# Nanobody side chains at the surface of a peptidase M15C domain-containing protein

The target was a peptidase M15C domain-containing protein, shown here with this sequence: MKLSEKRALFTQLLAQLILWAGTQDRVSVALDQVKRTQAEADANAKSGAGIRNSLHLLGLAGDLILYKDGKYMDKSEDYKFLGDYWKSLHPLCRWGGDFKSRPDGNHFSLEHEGVQ

The starting nanobody, numbered sequentially rather than by an antibody scheme, was: QVQLQESGGGLVQAGGSLRLSCAVSGSDFPFNNMGWYRQAPGKQREFVASINTNGITVYRDSVKGRFTISRDNAKNTVYLQMNSLKPEDTAVYYCNANEIFEEFPFLLVTYWGQGTQVTVSS

This is the structural model for those sequences.
Amino acid sequence: MKLSEKRALFTQLLAQLILWAGTQDRVSVALDQVKRTQAEADANAKSGAGIRNSLHLLGLAGDLILYKDGKYMDKSEDYKFLGDYWKSLHPLCRWGGDFKSRPDGNHFSLEHEGVQ
Amino acid sequence: QVQLQESGGGLVQAGGSLRLSCAVSGSDFPFNNMGWYRQAPGKQREFVASINTNGITVYRDSVKGRFTISRDNAKNTVYLQMNSLKPEDTAVYYCNANEIFEEFPFLLVTYWGQGTQVTVSS
């Protein structure tokens, strides 16, 4: 699968996740960062906020902001229901809450060349 | 033309059980993601359960441990076993099927059934 085709697949899957979230009682989601510039990735790596070789650079990752009953949810565990559904959509779907060294529950991606 | 037909709804006392079935006709292949949604009068349609071709399941929290989704790919049918039913489970239950065709542009196809009424009396 070419990178451009994989980006299109990721976009379709992310849209499904967003629409599905709207079927959950008292849940709202908003987009946070999707595609990231090289400059942002470098700055995040220097500050420790992220990794330099992020799938966000390739357009294969996106972050969601979760609200329940209007409350901003800030723990990875709060995103588990989104993560479970995301992983059910395609064999390459990866949820950031499963990351061992840097759990990141708001992060949703397609695995690419061994990178999550 | 693809059609989804639900069956197995009805009236049951609280604590009882029902088994819903959803048969797919007009398709030569099992859809990747199939599931159940429900809608009570005056409320938005809400997710109940889903299952993919590999058997990965997702449940609404309020039904976990009471409902079990399963599928028979050879019969192109999905089931929802509903145990320990409560009055709040009263709704029209809709079968849903989704597929992303794996050739670019990855067209999303979504089908819905006509619904089956489930009524749980107190």

All structures and outcomes below are predictions from computer models, and none has been checked by experiment.

## CDR2 and CDR1 near target S88 and L89

The first candidate carried I56S in the binder's CDR2, where isoleucine had rested against S88 on a target helix. For this variant, the interface was predicted to bind far worse, and the starting sequence remained the working design. No reliable pose emerged. Serine is small and polar, so it may have left too little side chain to cover this spot.

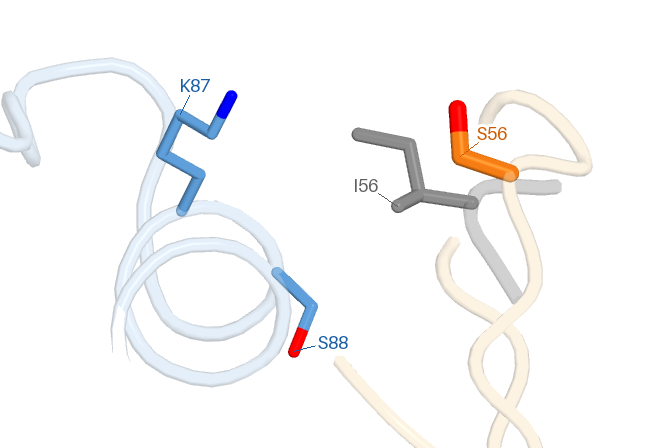
Close-up of I56S near target K87 and S88, with the old side chain in gray, the new one in orange and target residues in blue. Here and below, any dashes link polar atoms that lie close in one sampled model; the description keeps to bonds found in a majority of the models.

The next edit, I56K, replaced the same isoleucine beside target S88 with a long, positively charged side chain. Its predicted effect on affinity was detrimental, and it was set aside. This complex could not be placed with confidence either. The loss was smaller than with serine, perhaps because lysine retained more hydrocarbon surface.

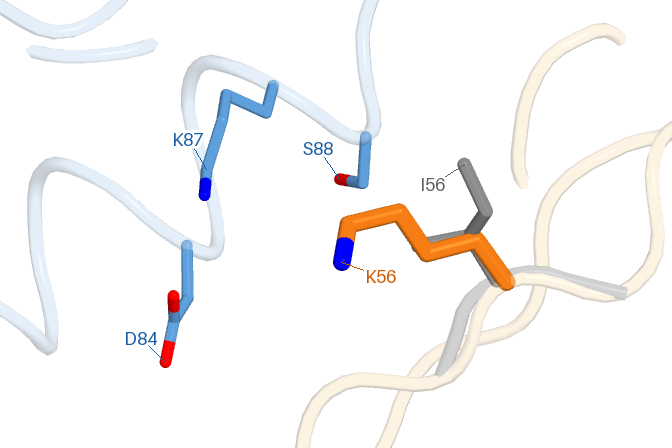
Close-up of I56K with target D84, K87 and S88.

In CDR1, N32V replaced an asparagine that had formed a hydrogen bond to the backbone of target L89. The expectation from the model was that N32V greatly weakened binding, so N32 stayed. The pose was again uncertain. Valine's side chain cannot form hydrogen bonds, and losing that link is a plausible explanation.

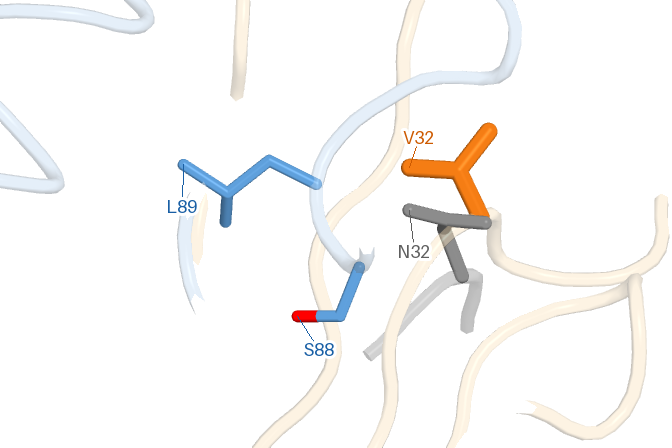
Close-up of N32V with target S88 and L89.

## The surface around target Q16, Y85 and S88

N98E changed a CDR3 asparagine that had only grazed Q16, a helical residue of the target. The variant's predicted engagement with the target intensified, and it became the working design. E98 formed hydrogen bonds with target Q16 and Y85, probably because its extra methylene group brought both within reach. The gain came even though binder I100 lost contact with target L13, and binder F106 with target L9.

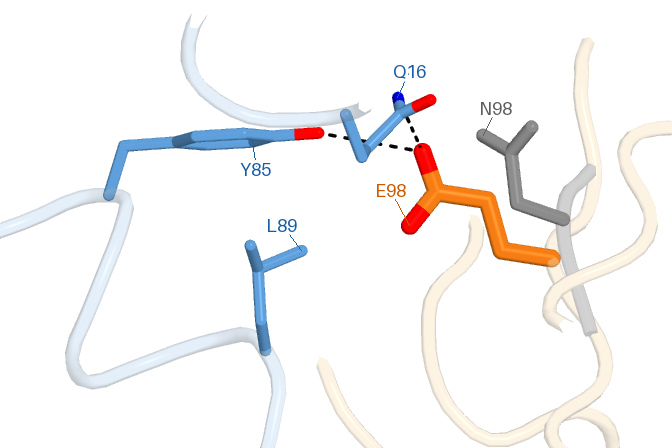
Close-up of N98E with target Q16, Y85 and L89.

N33A shortened a CDR1 residue that had lightly brushed target Y85, S88 and L89. With N33A present, the binder's hold was predicted to loosen, and the edit was dropped. Alanine made no consistent contact with the target, suggesting that asparagine's modest contacts had been useful.

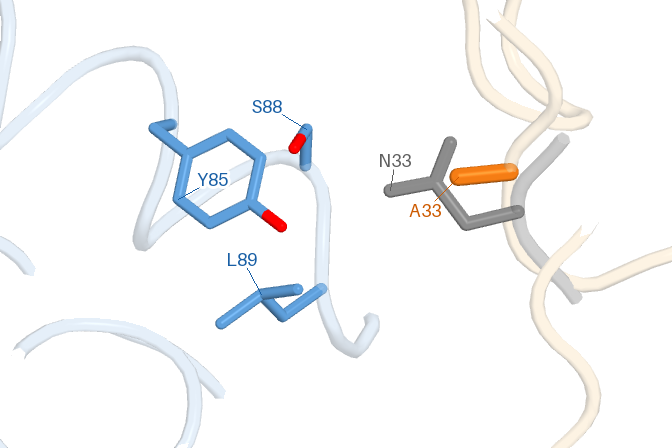
Close-up of N33A with target Y85, S88 and L89.

N33S put a small polar residue in place of that asparagine, at the edge of target Y85, S88 and L89. This interface was predicted to bind far worse, so N33 was retained. No dependable pose was found. Both replacements may have been too short, although that does not explain why serine fared worse than alanine.

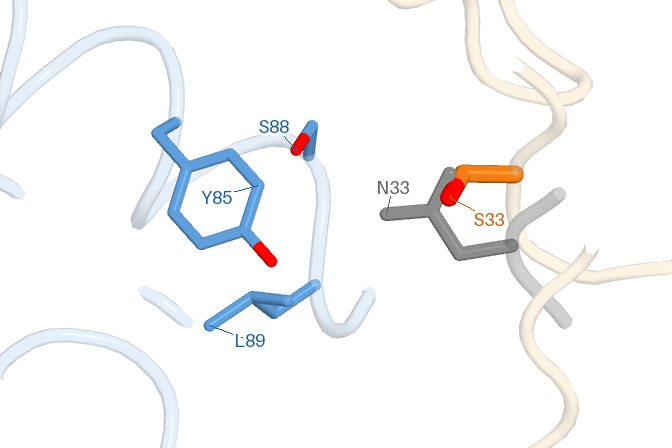
Close-up of N33S with target Y85, S88 and L89.

I56R returned to CDR2, where the isoleucine now made only marginal contact with target S88. The computed effect on affinity was beneficial, and R56 joined E98 in the working design. Arginine lay against target K87 and S88, despite the positive charge it shared with K87. Binder N33 also gained a hydrogen bond to the target's S88 backbone, and binder I100 met target L9.

Arginine's reach and broad, flat end may have supplied enough contact to outweigh the repulsion. Charge alone seemed an unlikely explanation given the lysine result, although lysine had been tried before E98 was present.

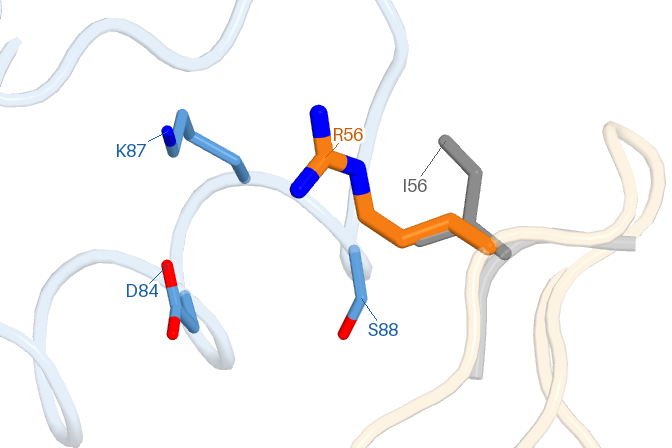
Close-up of I56R with target D84, K87 and S88.

## CDR3 along the target's N-terminal region

L107I rearranged the branching of a CDR3 leucine that had just reached target Q12. The model suggested that this weakened binding, and L107 was kept. Isoleucine had no lasting target contact. Binder F104 gained contact with target E5, and binder F106 with target M1 and L9. However, binder E102 left M1, and binder N33 lost its bond to the S88 backbone. Branching closer to the main chain may have shifted the loop.

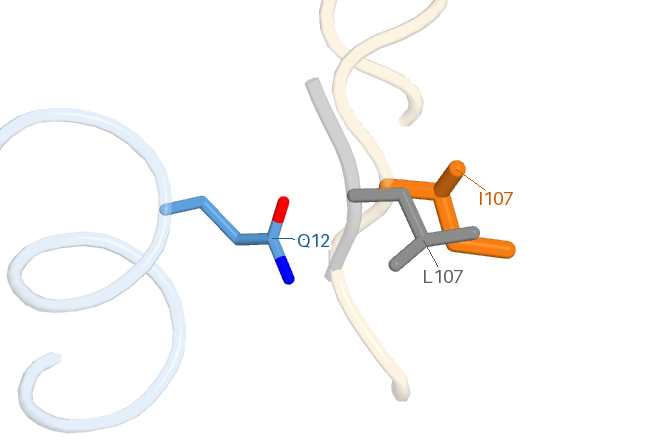
Close-up of L107I with target Q12.

E98S shortened the glutamate that had been hydrogen bonded to target Q16 and Y85. Predicted engagement faded sharply, and the working design kept E98. Serine lost both bonds and only skimmed Q16, presumably for lack of reach. Binder N33 and R60 also lost hydrogen bonds to target S88 and T23, respectively. New contacts from binder N32, V58 and F104 apparently did not compensate.

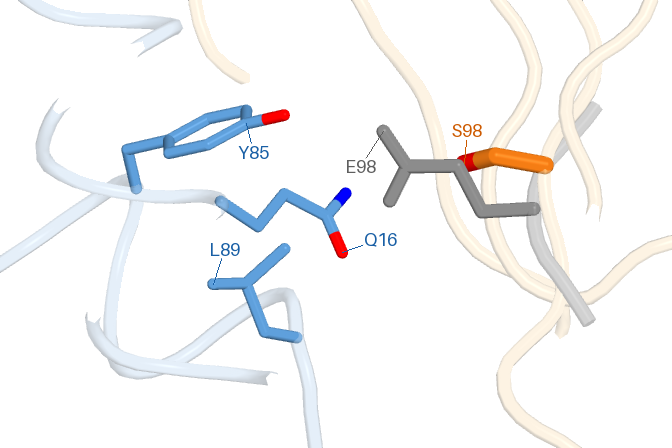
Close-up of E98S with target Q16, Y85 and L89.

F106K placed a positive charge in CDR3, where phenylalanine had leaned on target E5. With this edit, the binder's hold was expected to loosen greatly, and it was not carried forward. Although lysine can pair with glutamate, the model found no convincing pose. A nearby opposite charge was thus no guarantee of a useful contact.

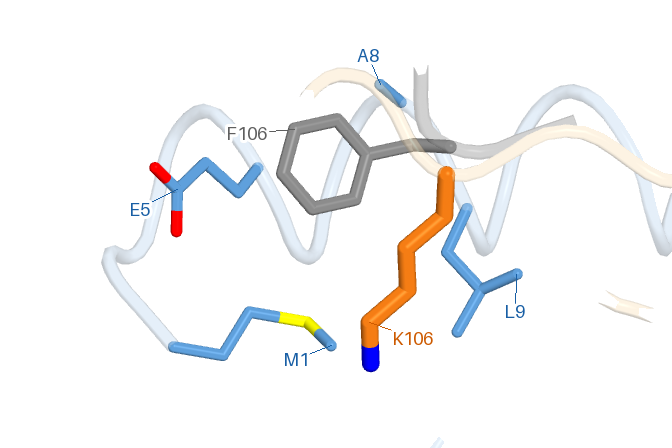
Close-up of F106K with target M1, E5, A8 and L9, the variant laid onto the earlier design's pose.

E98L exchanged the glutamate, with its hydrogen bonds to target Q16 and Y85, for a nonpolar side chain. The resulting interface was predicted to bind far better, and the working design now carried R56 and L98. Leucine nestled against Q16, and binder F106 gained contact with target A8. Binder N33 lost its bond to the S88 backbone, and binder I100 moved off target L9.

A polar group must shed water on entering an interface, and its new hydrogen bonds may only partly repay that cost. Leucine probably filled the space beside Q16 without such a penalty.

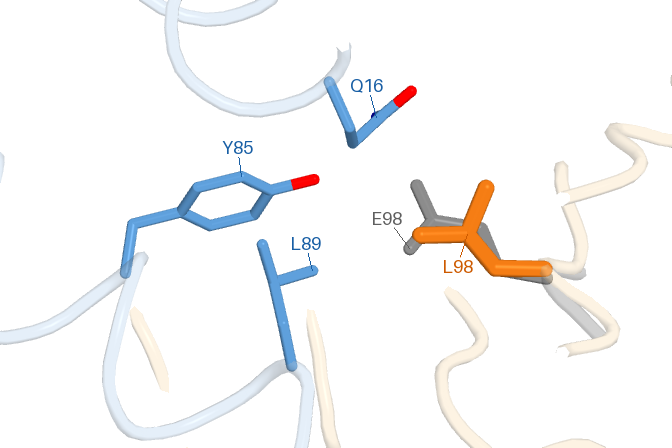
Close-up of E98L with target Q16, Y85 and L89.

F106R replaced the phenylalanine, now lying against target E5 and A8, with arginine. Little or no effect on affinity was expected from the model, and F106 stayed. Arginine found no stable partner, but binder F104 gained contact with target S4 and a backbone hydrogen bond to target E5, while binder I100 regained L9. Binder F47 lost its backbone bond with target T23, and binder L108 its contact with Q16.

These changes may have balanced out. The contacts did not explain why arginine was tolerated when lysine, in an earlier background, was not.

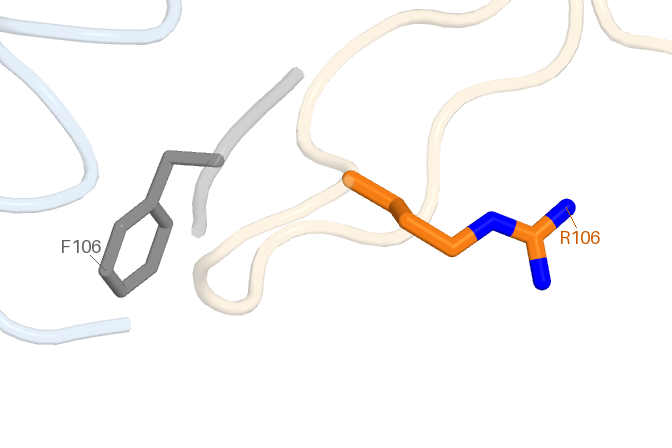
Close-up of F106R, with the old binder laid onto the new pose and no target residue close enough to be drawn.

## Binder position 98 opposite target Q16

L98H substituted a polar ring for the leucine resting on target Q16. The model's estimate was that this greatly weakened binding, so L98 remained. Yet histidine kept the contact with Q16 and formed hydrogen bonds to both Q16 and target Y85, while binder I100 gained target L9. More contacts did not mean a better prediction, possibly because the ring was costly to strip of water or awkward to fit.

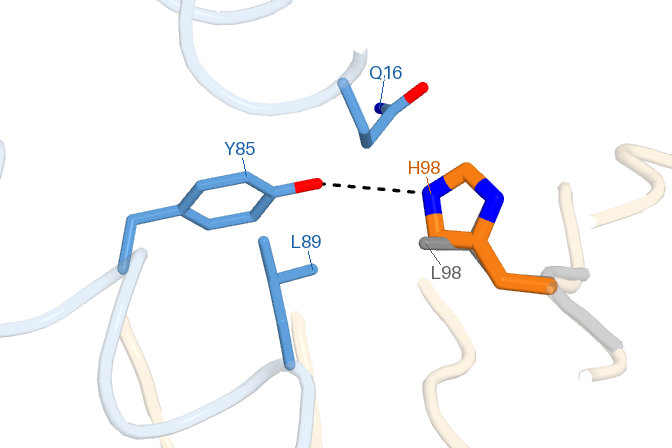
Close-up of L98H with target Q16, Y85 and L89.

L98Q offered a neutral amide in place of the leucine beside target Q16. The variant's computed engagement fell steeply, and the working design was unchanged. Glutamine formed hydrogen bonds with target Q16 and Y85. Binder F104 and F106 gained contacts near the target's N-terminus, but binder E102 lost target M1 and H90, and binder L108 lost its backbone bond to target Q12. Since glutamine is uncharged, leucine's advantage over glutamate probably involved more than removing a charge.

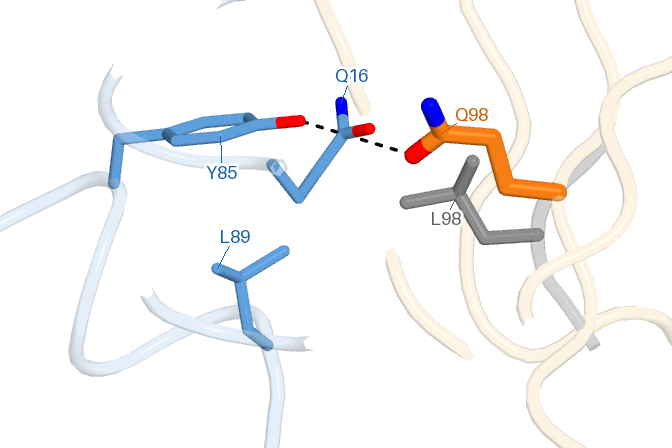
Close-up of L98Q with target Q16, Y85 and L89.

L98D replaced the leucine against target Q16 with a similarly branched but acidic residue. With aspartate present, the hold was predicted to loosen, and leucine was again retained. D98 made only faint contact with target Q16 and Y85, while binder N33 recovered its bond to the target's S88 backbone. Losing nonpolar contact was the likely cost, though it was unclear why aspartate suffered less than histidine or glutamine.

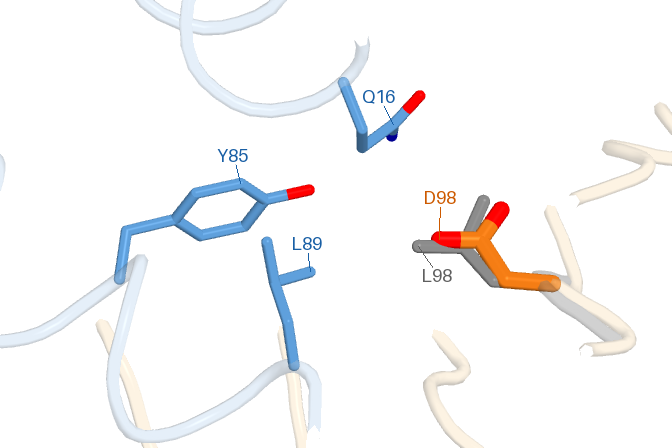
Close-up of L98D with target Q16, Y85 and L89.

## CDR2 at target D84

R56Y replaced an arginine that by now formed a salt bridge with target D84 and lay against target K87 and S88. The interface was predicted to bind about as well as before, and R56 was kept. Tyrosine formed hydrogen bonds to both the side chain and the backbone of D84 and stayed against S88. Those bonds, together with relief from the repulsion near K87, may have offset the lost salt bridge.

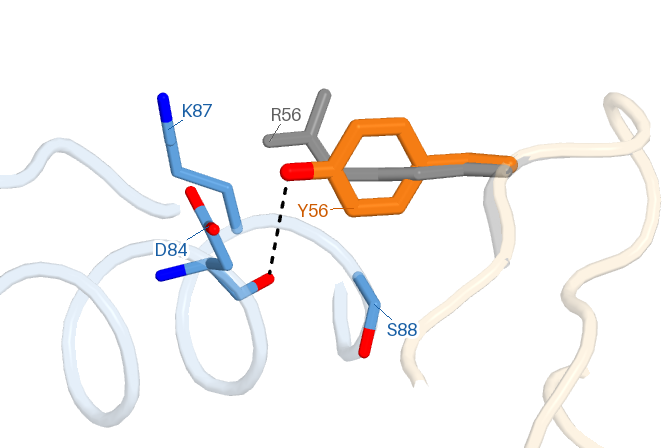
Close-up of R56Y with target D84, K87 and S88.

## The whole interface

The best design overall carried I56R+N98L relative to the start. It had a confidently modelled interface and was predicted to bind far better than the starting nanobody.

Its sequence was: QVQLQESGGGLVQAGGSLRLSCAVSGSDFPFNNMGWYRQAPGKQREFVASINTNGRTVYRDSVKGRFTISRDNAKNTVYLQMNSLKPEDTAVYYCNALEIFEEFPFLLVTYWGQGTQVTVSS

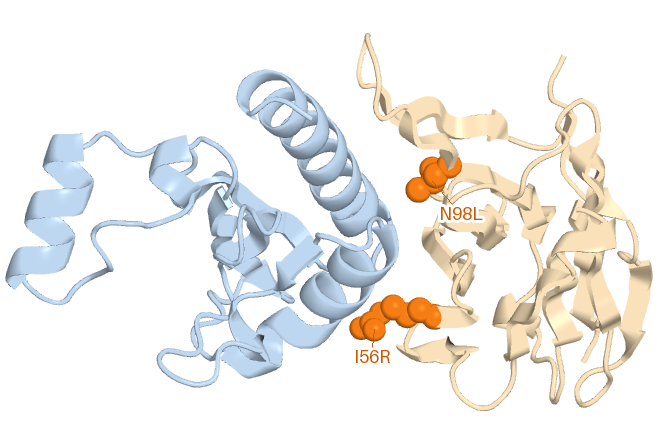
The final complex, with the target in pale blue, the binder in pale orange and side chains that differ from the start as orange spheres.

The predictions favored a nonpolar side chain at binder position 98, facing target Q16. Leucine, the only such residue tried, surpassed even those that formed hydrogen bonds with Q16 and Y85. At binder position 56, they favored a large side chain able to cover target S88 and bond with D84. Arginine and tyrosine served about equally, whereas serine and lysine fared poorly in the starting background.

The remaining contacts came from unchanged residues. In the framework, Y37 and R60 met target T23, and F47 met both W20 and T23. In CDR2, N52 bonded to the target's S88 backbone and V58 lay against Y85. In CDR3, E102 reached target M1 and H90, F106 covered E5 and A8, and L108 engaged Q12 and Q16. Of these, only F106 was varied, tolerating arginine in one background but not lysine in another.

The predictions also favored keeping binder N32, N33 and L107, although none was a prominent contact in the final model. They argued against shrinking N33, putting valine at 32 or isoleucine at 107, and trading the leucine at 98 for a polar residue merely to add hydrogen bonds.